# Nanobody substitutions against ribosome hibernation promoting factor

The target is bacterial ribosome hibernation promoting factor.

Target sequence: MKLQMYSVNFDASEQLNAFIQQRVNKLETFYDRIIDGEVFMKDNGSQGGTDNKEVEIRLFVPGSTLFSQENADSFEAAADAAVDAMRRQLKRHKEKQATH

Starting nanobody, numbered sequentially: EVQLVESGGGVVQPGGSLRLSCAASGFTLSDSDTYWYRQAAGIERELIAYITYEGFIFYVDSVKGRFTISRDNSENTMYLQMNSLRAEDTGLYYCARLGPSGRRSGNLEDLIEHWGQGTLVTVSS

Folding the sequences together gives this model.
């Protein structure tokens, strides 16, 4: 899939980008009709709270746009949670299309 | 109460232009992700463009290069400039809001809590 990655108010390292790219690409093993994707990484650290790293994923699939949003103390943890949530949404979408 | 009101729809010749407006109340447009959807008769509503609260903009391929999304924060209004209109652009155009941040996942259309009533665009052949 084509994946556009955006970092908001910070410069994501190549290692972080590769980490997220690898996790999102694994979603194709669960559903092979993913058209494109977008990932937003947002650092809300100026808020002074916990779970201030946010990852949003949008996947464009036939007939729909799927969305997941998660927060964690690191971008890697937020991405893993957002990908896991997205995997469940892809499973539901695949099941809807498989029913006659 | 959150409200979205679309306006600017009408009848236009192929190749023509229209500018749609989405007037928002009960929230600040620049604090939310906001979307344009459209629905032709007999088919599912489809996403066509959005602008994130940070100002990142997306267009689906079928409108890219022809449509321009923008917003005017002083008027709390989002716009969709539609150029080079085609017959397949005919439909009811909705603006929509994805509310403040929270952990969520699903079909994006189902996550949207606030929809306008729609404004009709007809491109006559």
């Amino acid at each position: 899939m084509k994946l556009q990655m955006y970092s908001v108010n910070f410069d994501a390292s190549e290692q972080l980008n590769a980490f997220i790219q690898q996790r999102v690409n694994k979603l194709e093993t669960f559903y092979d009709r993913i058209i494109d994707g977008e990932v937003f990484m947002k650092d809300n650290g100026s808020q002074g709270g916990t779970d201030n790293k946010e990852v949003e994923i949008r996947l464009f699939v036939p007939g729909s746009t799927l969305f997941s949003q998660e927060n964690a103390d690191s971008f890697e943890a937020a991405a893993d949670a957002a990908v896991d949530a997205m995997r469940r949404q892809l499973k539901r979408h695949k099941e809807k299309q498989a029913t006659h | 109460e959150v409200q979205l009101v679309e306006s600017g729809g009408g009848v236009v010749q192929p190749g023509g232009s229209l500018r749609l407006s989405c007037a928002a109340s009960g929230f600040t447009l620049s604090d939310s992700d906001t979307y344009w959807y459209r629905q032709a008769a007999g088919i599912e509503r489809e996403l066509i463009a959005y602008i994130t609260y940070e100002g990142f903009i997306f267009y689906v391929d079928s409108v890219k290069g022809r449509f321009t999304i923008s917003r005017d924060n002083s008027e709390n209004t989002m716009y969709l400039q539609m150029n080079s209109l085609r017959a397949e652009d005919t439909g009811l155009y909705y603006c929509a809001r994805l509310g403040p941040s929270g952990r969520r996942s699903g079909n994006l259309e189902d996550l949207i809590e606030h929809w306008g009533q729609g404004t009709l665009v007809t491109v006559s052949s």

Every binding outcome here is computed from a predicted structure, and neither is measured.

Mutant 1. Tyr35 to Arg in the binder's CDR1, with Phe58 to Leu in CDR2: predicted binding is greatly weakened relative to the start, which remains the working design. Originally, Tyr35 hydrogen-bonds to target Arg58 and Phe58 rests against target Phe60. The mutant cannot be placed reliably, so repulsion between the two arginines is only a possibility.

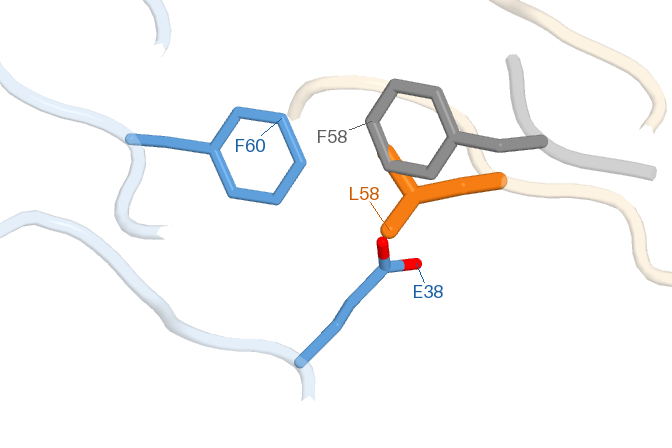
Phe58 to Leu near target Glu38 and Phe60, with the old side chain gray, the new one orange and target residues blue. Throughout, dashed lines are the polar contacts of just the one model drawn; the discussion ignores those that don't recur across predictions.

Mutant 2. With Gly102 to Arg and Asn107 to Glu, both in CDR3, the nanobody is predicted to bind better than the working design. Gly102 only grazes the target, whereas arginine reaches target Asn71 and the Asp51 backbone. Position 107 trades a hydrogen bond to target Ser64 for a salt bridge with target Lys96. Either longer side chain could explain the gain, and both are carried forward.

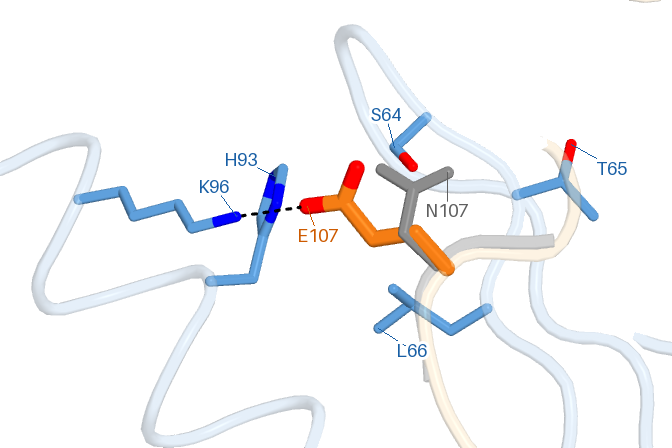
Asn107 to Glu near target Ser64, Leu66 and Lys96.

Mutant 3. Binding-wise, Phe58 to Trp with Leu111 to Val in CDR3 is modelled as severely impaired. The two positions still touch target Phe60 and Phe67, respectively, but position 58 leaves target Glu38, and binder Tyr35 loses its bond to target Arg58. The changed side-chain sizes may shift how the binder sits.

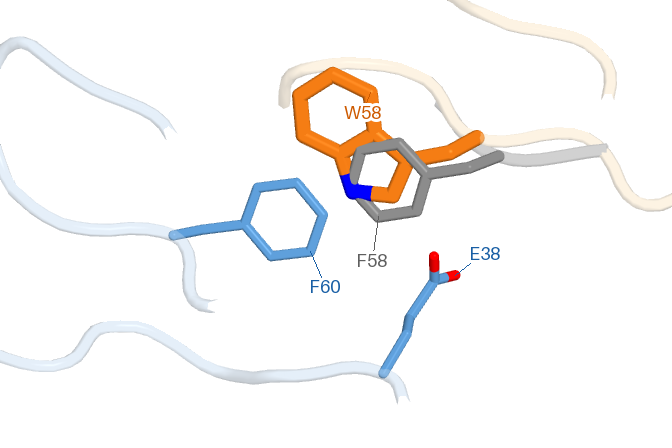
Phe58 to Trp beside target Glu38 and Phe60.

Mutant 4. For Glu54 to Ala in CDR2 with Ser105 to Asp in CDR3, the predicted outlook is strongly negative. Alanine gives up the salt bridge to target Lys42 and most contact with target Val8. Aspartate bonds to the target's Gln69 backbone but sits near its negatively charged Glu70. Either change in charge could be costly.

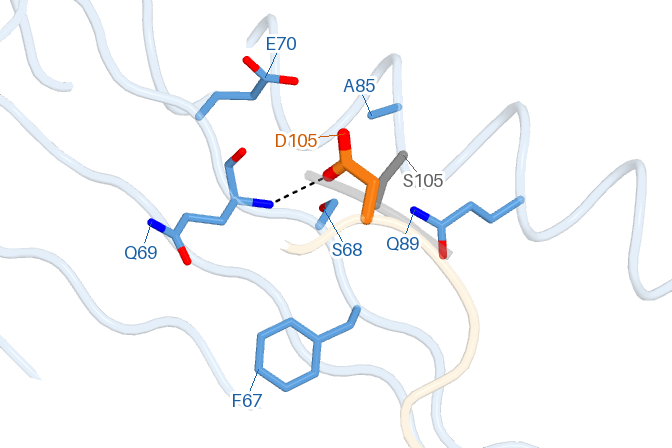
Ser105 to Asp among target Ser68, Gln69, Glu70 and Gln89.

Mutant 5. Against the working design, Leu98 to Ile with Glu107 to Thr, both in CDR3, is predicted to give a far poorer binder. Isoleucine keeps leucine's contact with target Phe67. Threonine, short and neutral, cannot keep the salt bridge to target Lys96, a plausible cause of the decline. Binder Arg103 also loses its bridge to target Glu70.

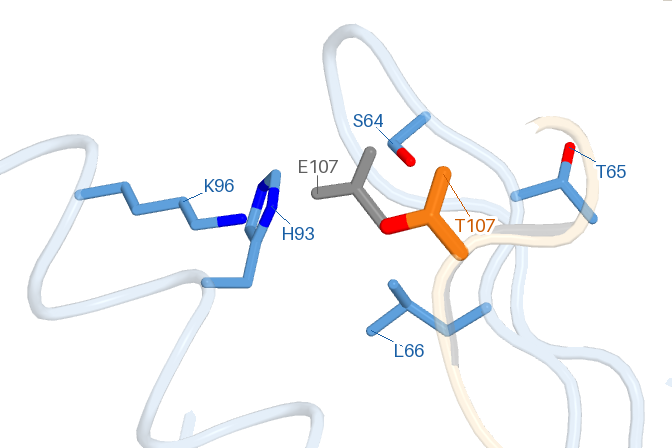
Glu107 to Thr near target Ser64, Thr65, Leu66 and Lys96.

Mutant 6. Ser101 to Thr with Arg102 to His, in CDR3: computed binding is weakened. Position 101 loses a backbone hydrogen bond to target Gln69. Histidine misses the target's Asp51 backbone and only brushes its Asn71, perhaps for lack of arginine's reach.

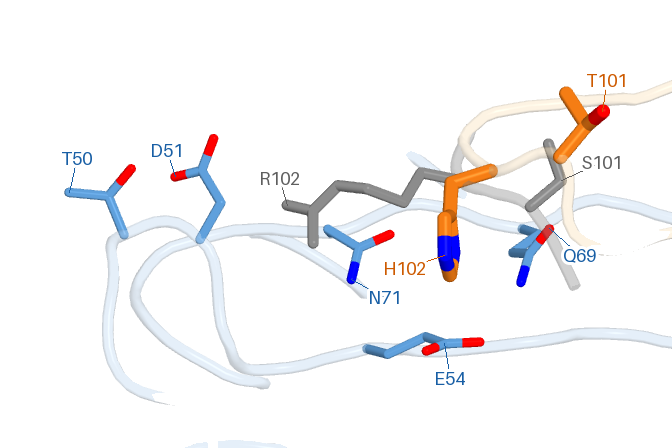
Arg102 to His and Ser101 to Thr near target Asp51, Gln69 and Asn71.

Mutant 7. According to the prediction, the mutant with Ser101 to Leu and Arg103 to Leu binds far worse than the working design. Leu101 lies against target Gln69 without the former hydrogen bond. Leu103 forfeits salt bridges to target Asp51 and Glu70 and a bond to the target's Asn71 backbone. Binder Arg102 and Arg104 also lose contacts, suggesting that the leucine pair suits this polar patch poorly.

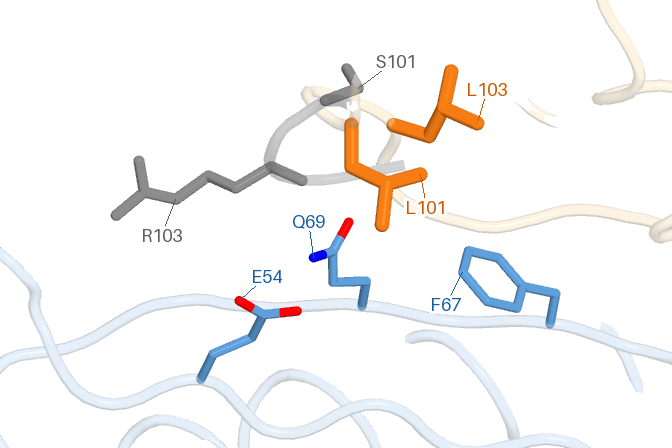
Arg103 to Leu and Ser101 to Leu near target Glu54, Phe67 and Gln69, with the old binder laid onto the new pose.

Mutant 8. Binding is expected to be heavily impaired by Tyr50 to Phe in CDR2 with Ser101 to Leu. The ring at 50 contacts target Arg58 and Phe60 but, lacking its hydroxyl, no longer bonds to target Glu38. Position 101 again loses its bond to target Gln69. Since Leu101 also appears in mutant 7, the hydroxyl cannot be singled out.

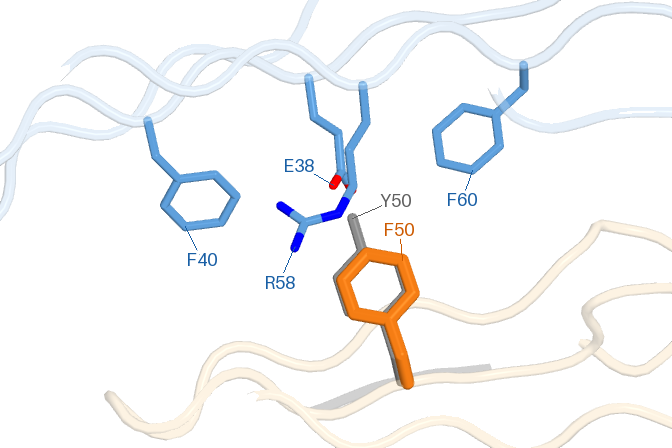
Tyr50 to Phe among target Glu38, Phe40, Arg58 and Phe60.

Mutant 9. Leu98 to Tyr with Leu111 to Lys has a strongly negative computed outlook. Both leucines lean on target Phe67. Tyrosine finds no stable contact, while lysine stays against the ring, bringing a charge to a hydrophobic spot. New polar contacts elsewhere, including binder Arg104 with target Glu70, apparently do not compensate.

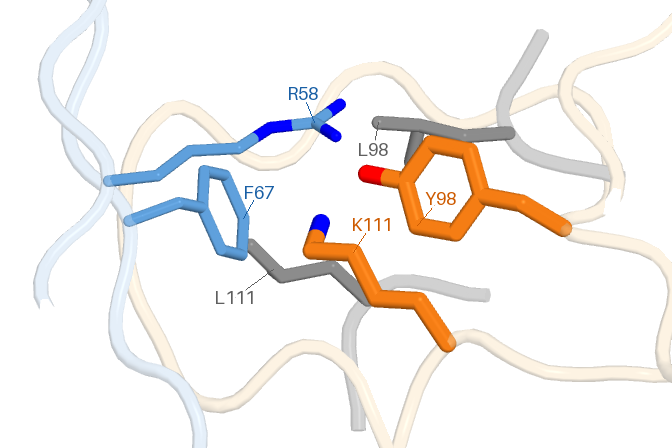
Leu111 to Lys and Leu98 to Tyr beside target Arg58 and Phe67.

Mutant 10. Phe58 to Tyr with Gly106 to Leu in CDR3 is predicted to leave a much poorer binder. In the working design, Phe58 touches target Glu38 and Phe60, and Gly106 pairs backbone to backbone with target Phe67. A side chain at 106 might crowd that pairing, but the mutant's placement is too uncertain to tell.

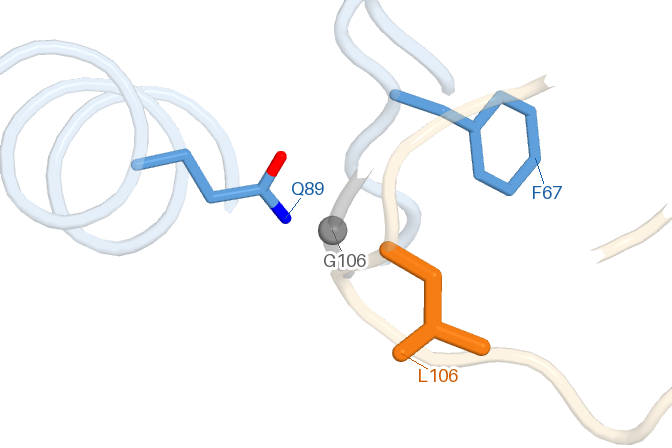
Gly106 to Leu near target Phe67 and Gln89.

Mutant 11. Phe58 to Asn with Leu98 to Val: modelled binding is sharply weakened. Asparagine gains a hydrogen bond to target Glu38 but leaves target Phe60, and valine has no consistent hold on target Phe67. CDR3 also sheds contacts with target Gln69 and Asn71, so the cost may be spread over several sites.

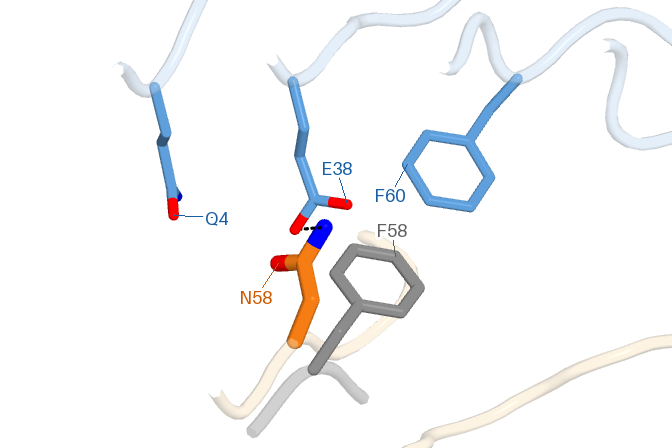
Phe58 to Asn near target Gln4, Glu38 and Phe60.

Mutant 12. With Leu98 to Pro and Arg103 to Asn, the nanobody is predicted to bind about as well as the working design, which is retained. Proline loses the contact with target Phe67, and asparagine replaces arginine's salt bridges with backbone bonding to target Gln69. Binder Ser105 gains a bond to target Gln89. These gains may offset the losses, and neither Leu98 nor Arg103 appears indispensable.

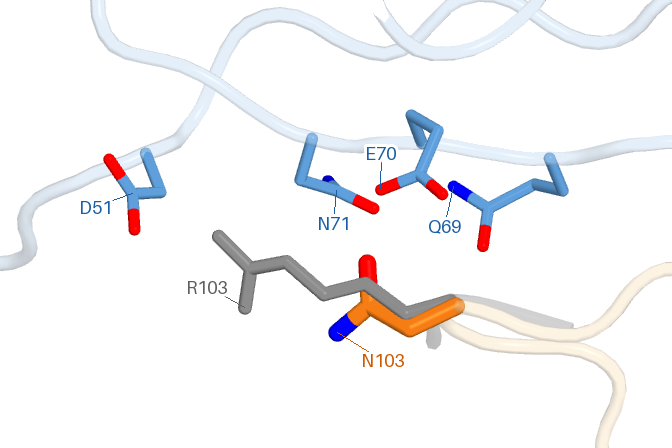
Arg103 to Asn among target Asp51, Gln69, Glu70 and Asn71.

Mutant 13. In predicted binding, Leu98 to Trp with Arg103 to Asn is severely impaired. No dependable arrangement of the complex emerges. Only position 98 differs from mutant 12, so tryptophan is tolerated much less well than proline in this setting, perhaps because it is too bulky for the space beside target Phe67.

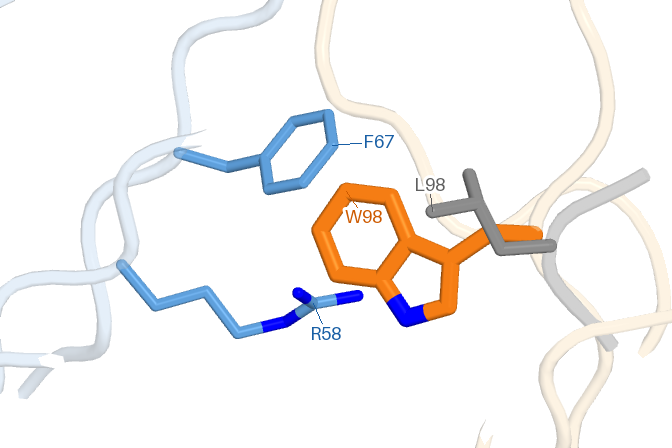
Leu98 to Trp near target Arg58 and Phe67, with the mutant laid onto the earlier design's pose.

Mutant 14. For Arg102 to Trp with Glu107 to Leu, the modelled outlook is negative. Tryptophan still reaches target Asp51 and Asn71, while leucine settles against target Leu66 in place of the salt bridge to target Lys96. Hydrophobic contact may be an incomplete replacement for that charge pair.

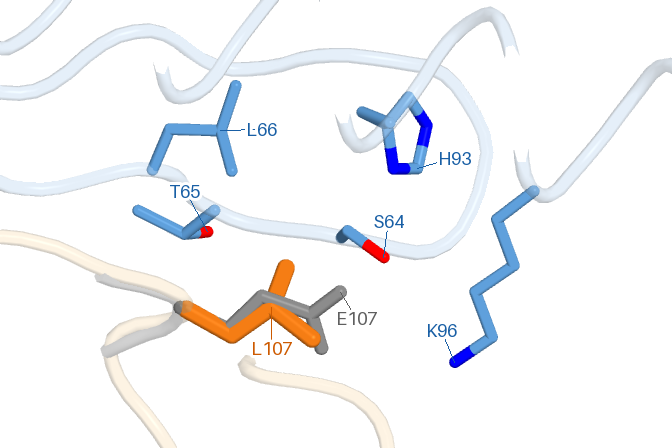
Glu107 to Leu near target Leu66, His93 and Lys96.

Mutant 15. Phe58 to Met with Ser105 to Leu is expected to make a far poorer binder. Methionine keeps target Glu38 but loses target Phe60, and leucine touches target Gln89 as well as Ser68. Binder Arg104 now bridges to target Glu56 but approaches the like charge of target Arg58, which loses its bond from binder Tyr35. This rearrangement may cost more than it adds.

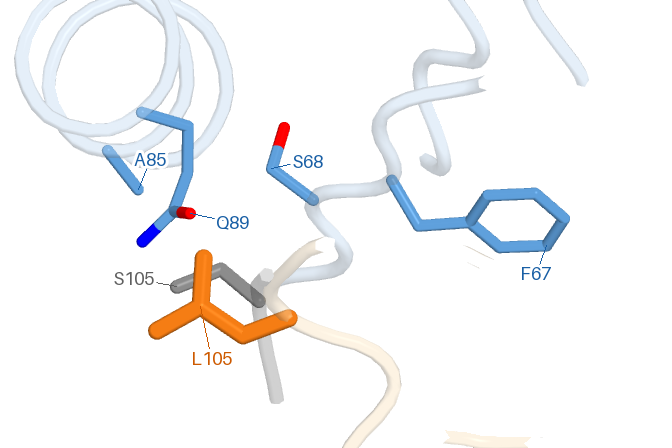
Ser105 to Leu among target Phe67, Ser68, Ala85 and Gln89.

Mutant 16. Phe58 to Lys with Arg103 to Ser: predicted binding is improved relative to the working design. Lysine preserves the contact with target Phe60 and adds a salt bridge to target Asp36. A long carbon chain with a charged tip seems to suit this aromatic and acidic patch. Serine gives up arginine's salt bridges but hydrogen-bonds to target Glu70, and binder Arg102 gains a backbone bond to target Asn71. Both substitutions are carried forward.

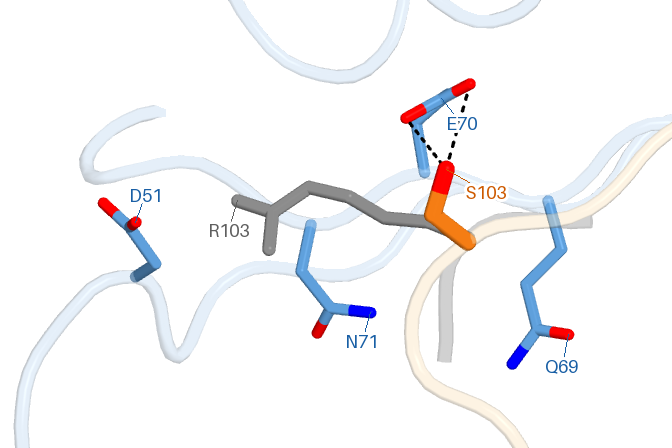
Arg103 to Ser among target Asp51, Gln69, Glu70 and Asn71.

Mutant 17. The mutant with Arg104 to Tyr and Glu107 to Asp, in CDR3, is computed to bind far worse. Tyrosine keeps the contact with target Phe67 and the backbone pairing with target Gln69, but loses arginine's other contacts with that glutamine. Aspartate bonds to target Ser64 instead of Lys96, suggesting that the charge at 107 needs glutamate's extra length.

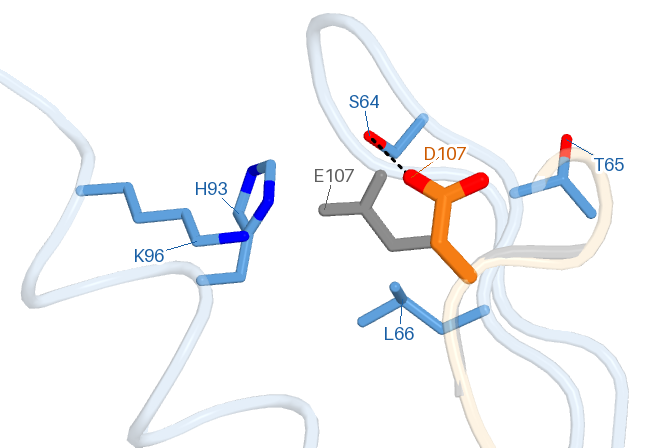
Glu107 to Asp near target Ser64, Leu66 and Lys96.

Mutant 18. Binding-wise, Tyr35 to Asn with Ser103 to Gly is modelled as improved. Asn35 makes no lasting target contact, but binder Tyr50 takes over the hydrogen bond to target Arg58. Glycine exchanges serine's bond to target Glu70 for a backbone bond to target Gln69. Binder Thr52 and Lys58 gain contact with target Phe40 and Glu38, respectively, while Leu98 leaves target Phe67. The smaller residues may let CDR2 settle closer, and both join the working design.

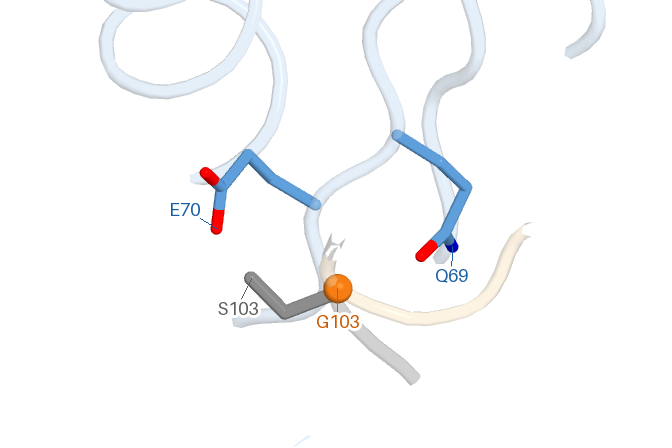
Ser103 to Gly beside target Gln69 and Glu70.

Mutant 19. Gly103 to Asn with Leu108 to Met, in CDR3, has a strongly negative predicted outlook. In the working design, Gly103 bonds to target Gln69, and Leu108 nestles among target Arg58, Thr65 and Phe67 while pairing with that threonine's backbone. The mutant has no trustworthy placement, so its contacts cannot explain the drop.

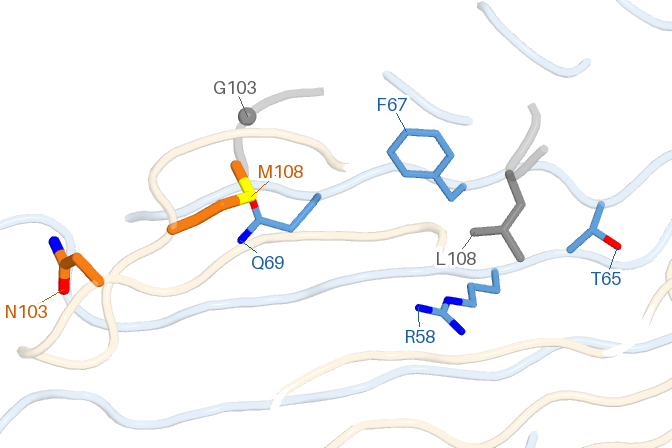
Leu108 to Met and Gly103 to Asn near target Arg58, Thr65, Phe67 and Gln69, with the mutant laid onto the earlier design's pose.

The best design overall is mutant 18, predicted to bind far better than the start, with a confidently modelled interface. It carries Tyr35 to Asn, Phe58 to Lys, Gly102 to Arg, Arg103 to Gly and Asn107 to Glu.

Final sequence: EVQLVESGGGVVQPGGSLRLSCAASGFTLSDSDTNWYRQAAGIERELIAYITYEGFIKYVDSVKGRFTISRDNSENTMYLQMNSLRAEDTGLYYCARLGPSRGRSGELEDLIEHWGQGTLVTVSS

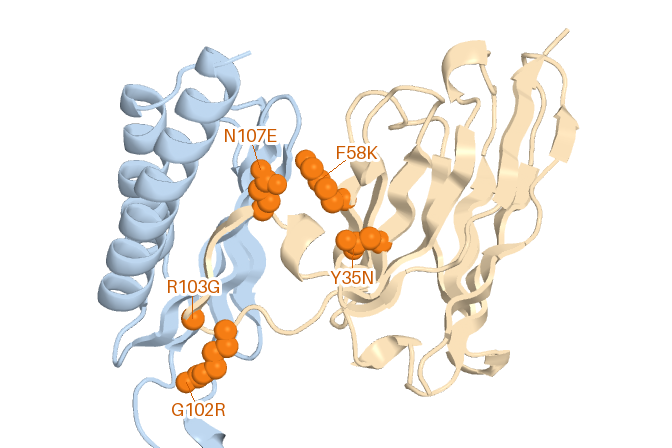
The final complex, with the target pale blue, the binder pale orange and side chains that differ from the start as orange spheres.

The predictions favor a CDR3 that runs along the target's strand, with the backbones of binder Arg104, Gly106 and Leu108 paired to target Gln69, Phe67 and Thr65. Binder Leu108 and Leu111 give target Phe67 hydrophobic cover. Long charged side chains are favored where they reach a partner: glutamate at 107 for target Lys96, and lysine at 58 for target Asp36. The best design also combines arginine at 102 with small residues at 101, 103 and 105.

In the other loops, the predictions favor keeping binder Asp33 and Glu54 opposite target Arg58 and Lys42, the Tyr50 hydroxyl for target Glu38 and Arg58, and aromatic Phe56 against target Tyr6, Val8 and Phe40. Of these, Asp33 and Phe56 are never varied.

The predictions disfavor shortening or neutralizing binder Glu107, large aromatics at 98, leucine at 101 or 106, and an acid at 105 beside target Glu70. Because substitutions come in pairs, most of these single-position preferences remain inferences.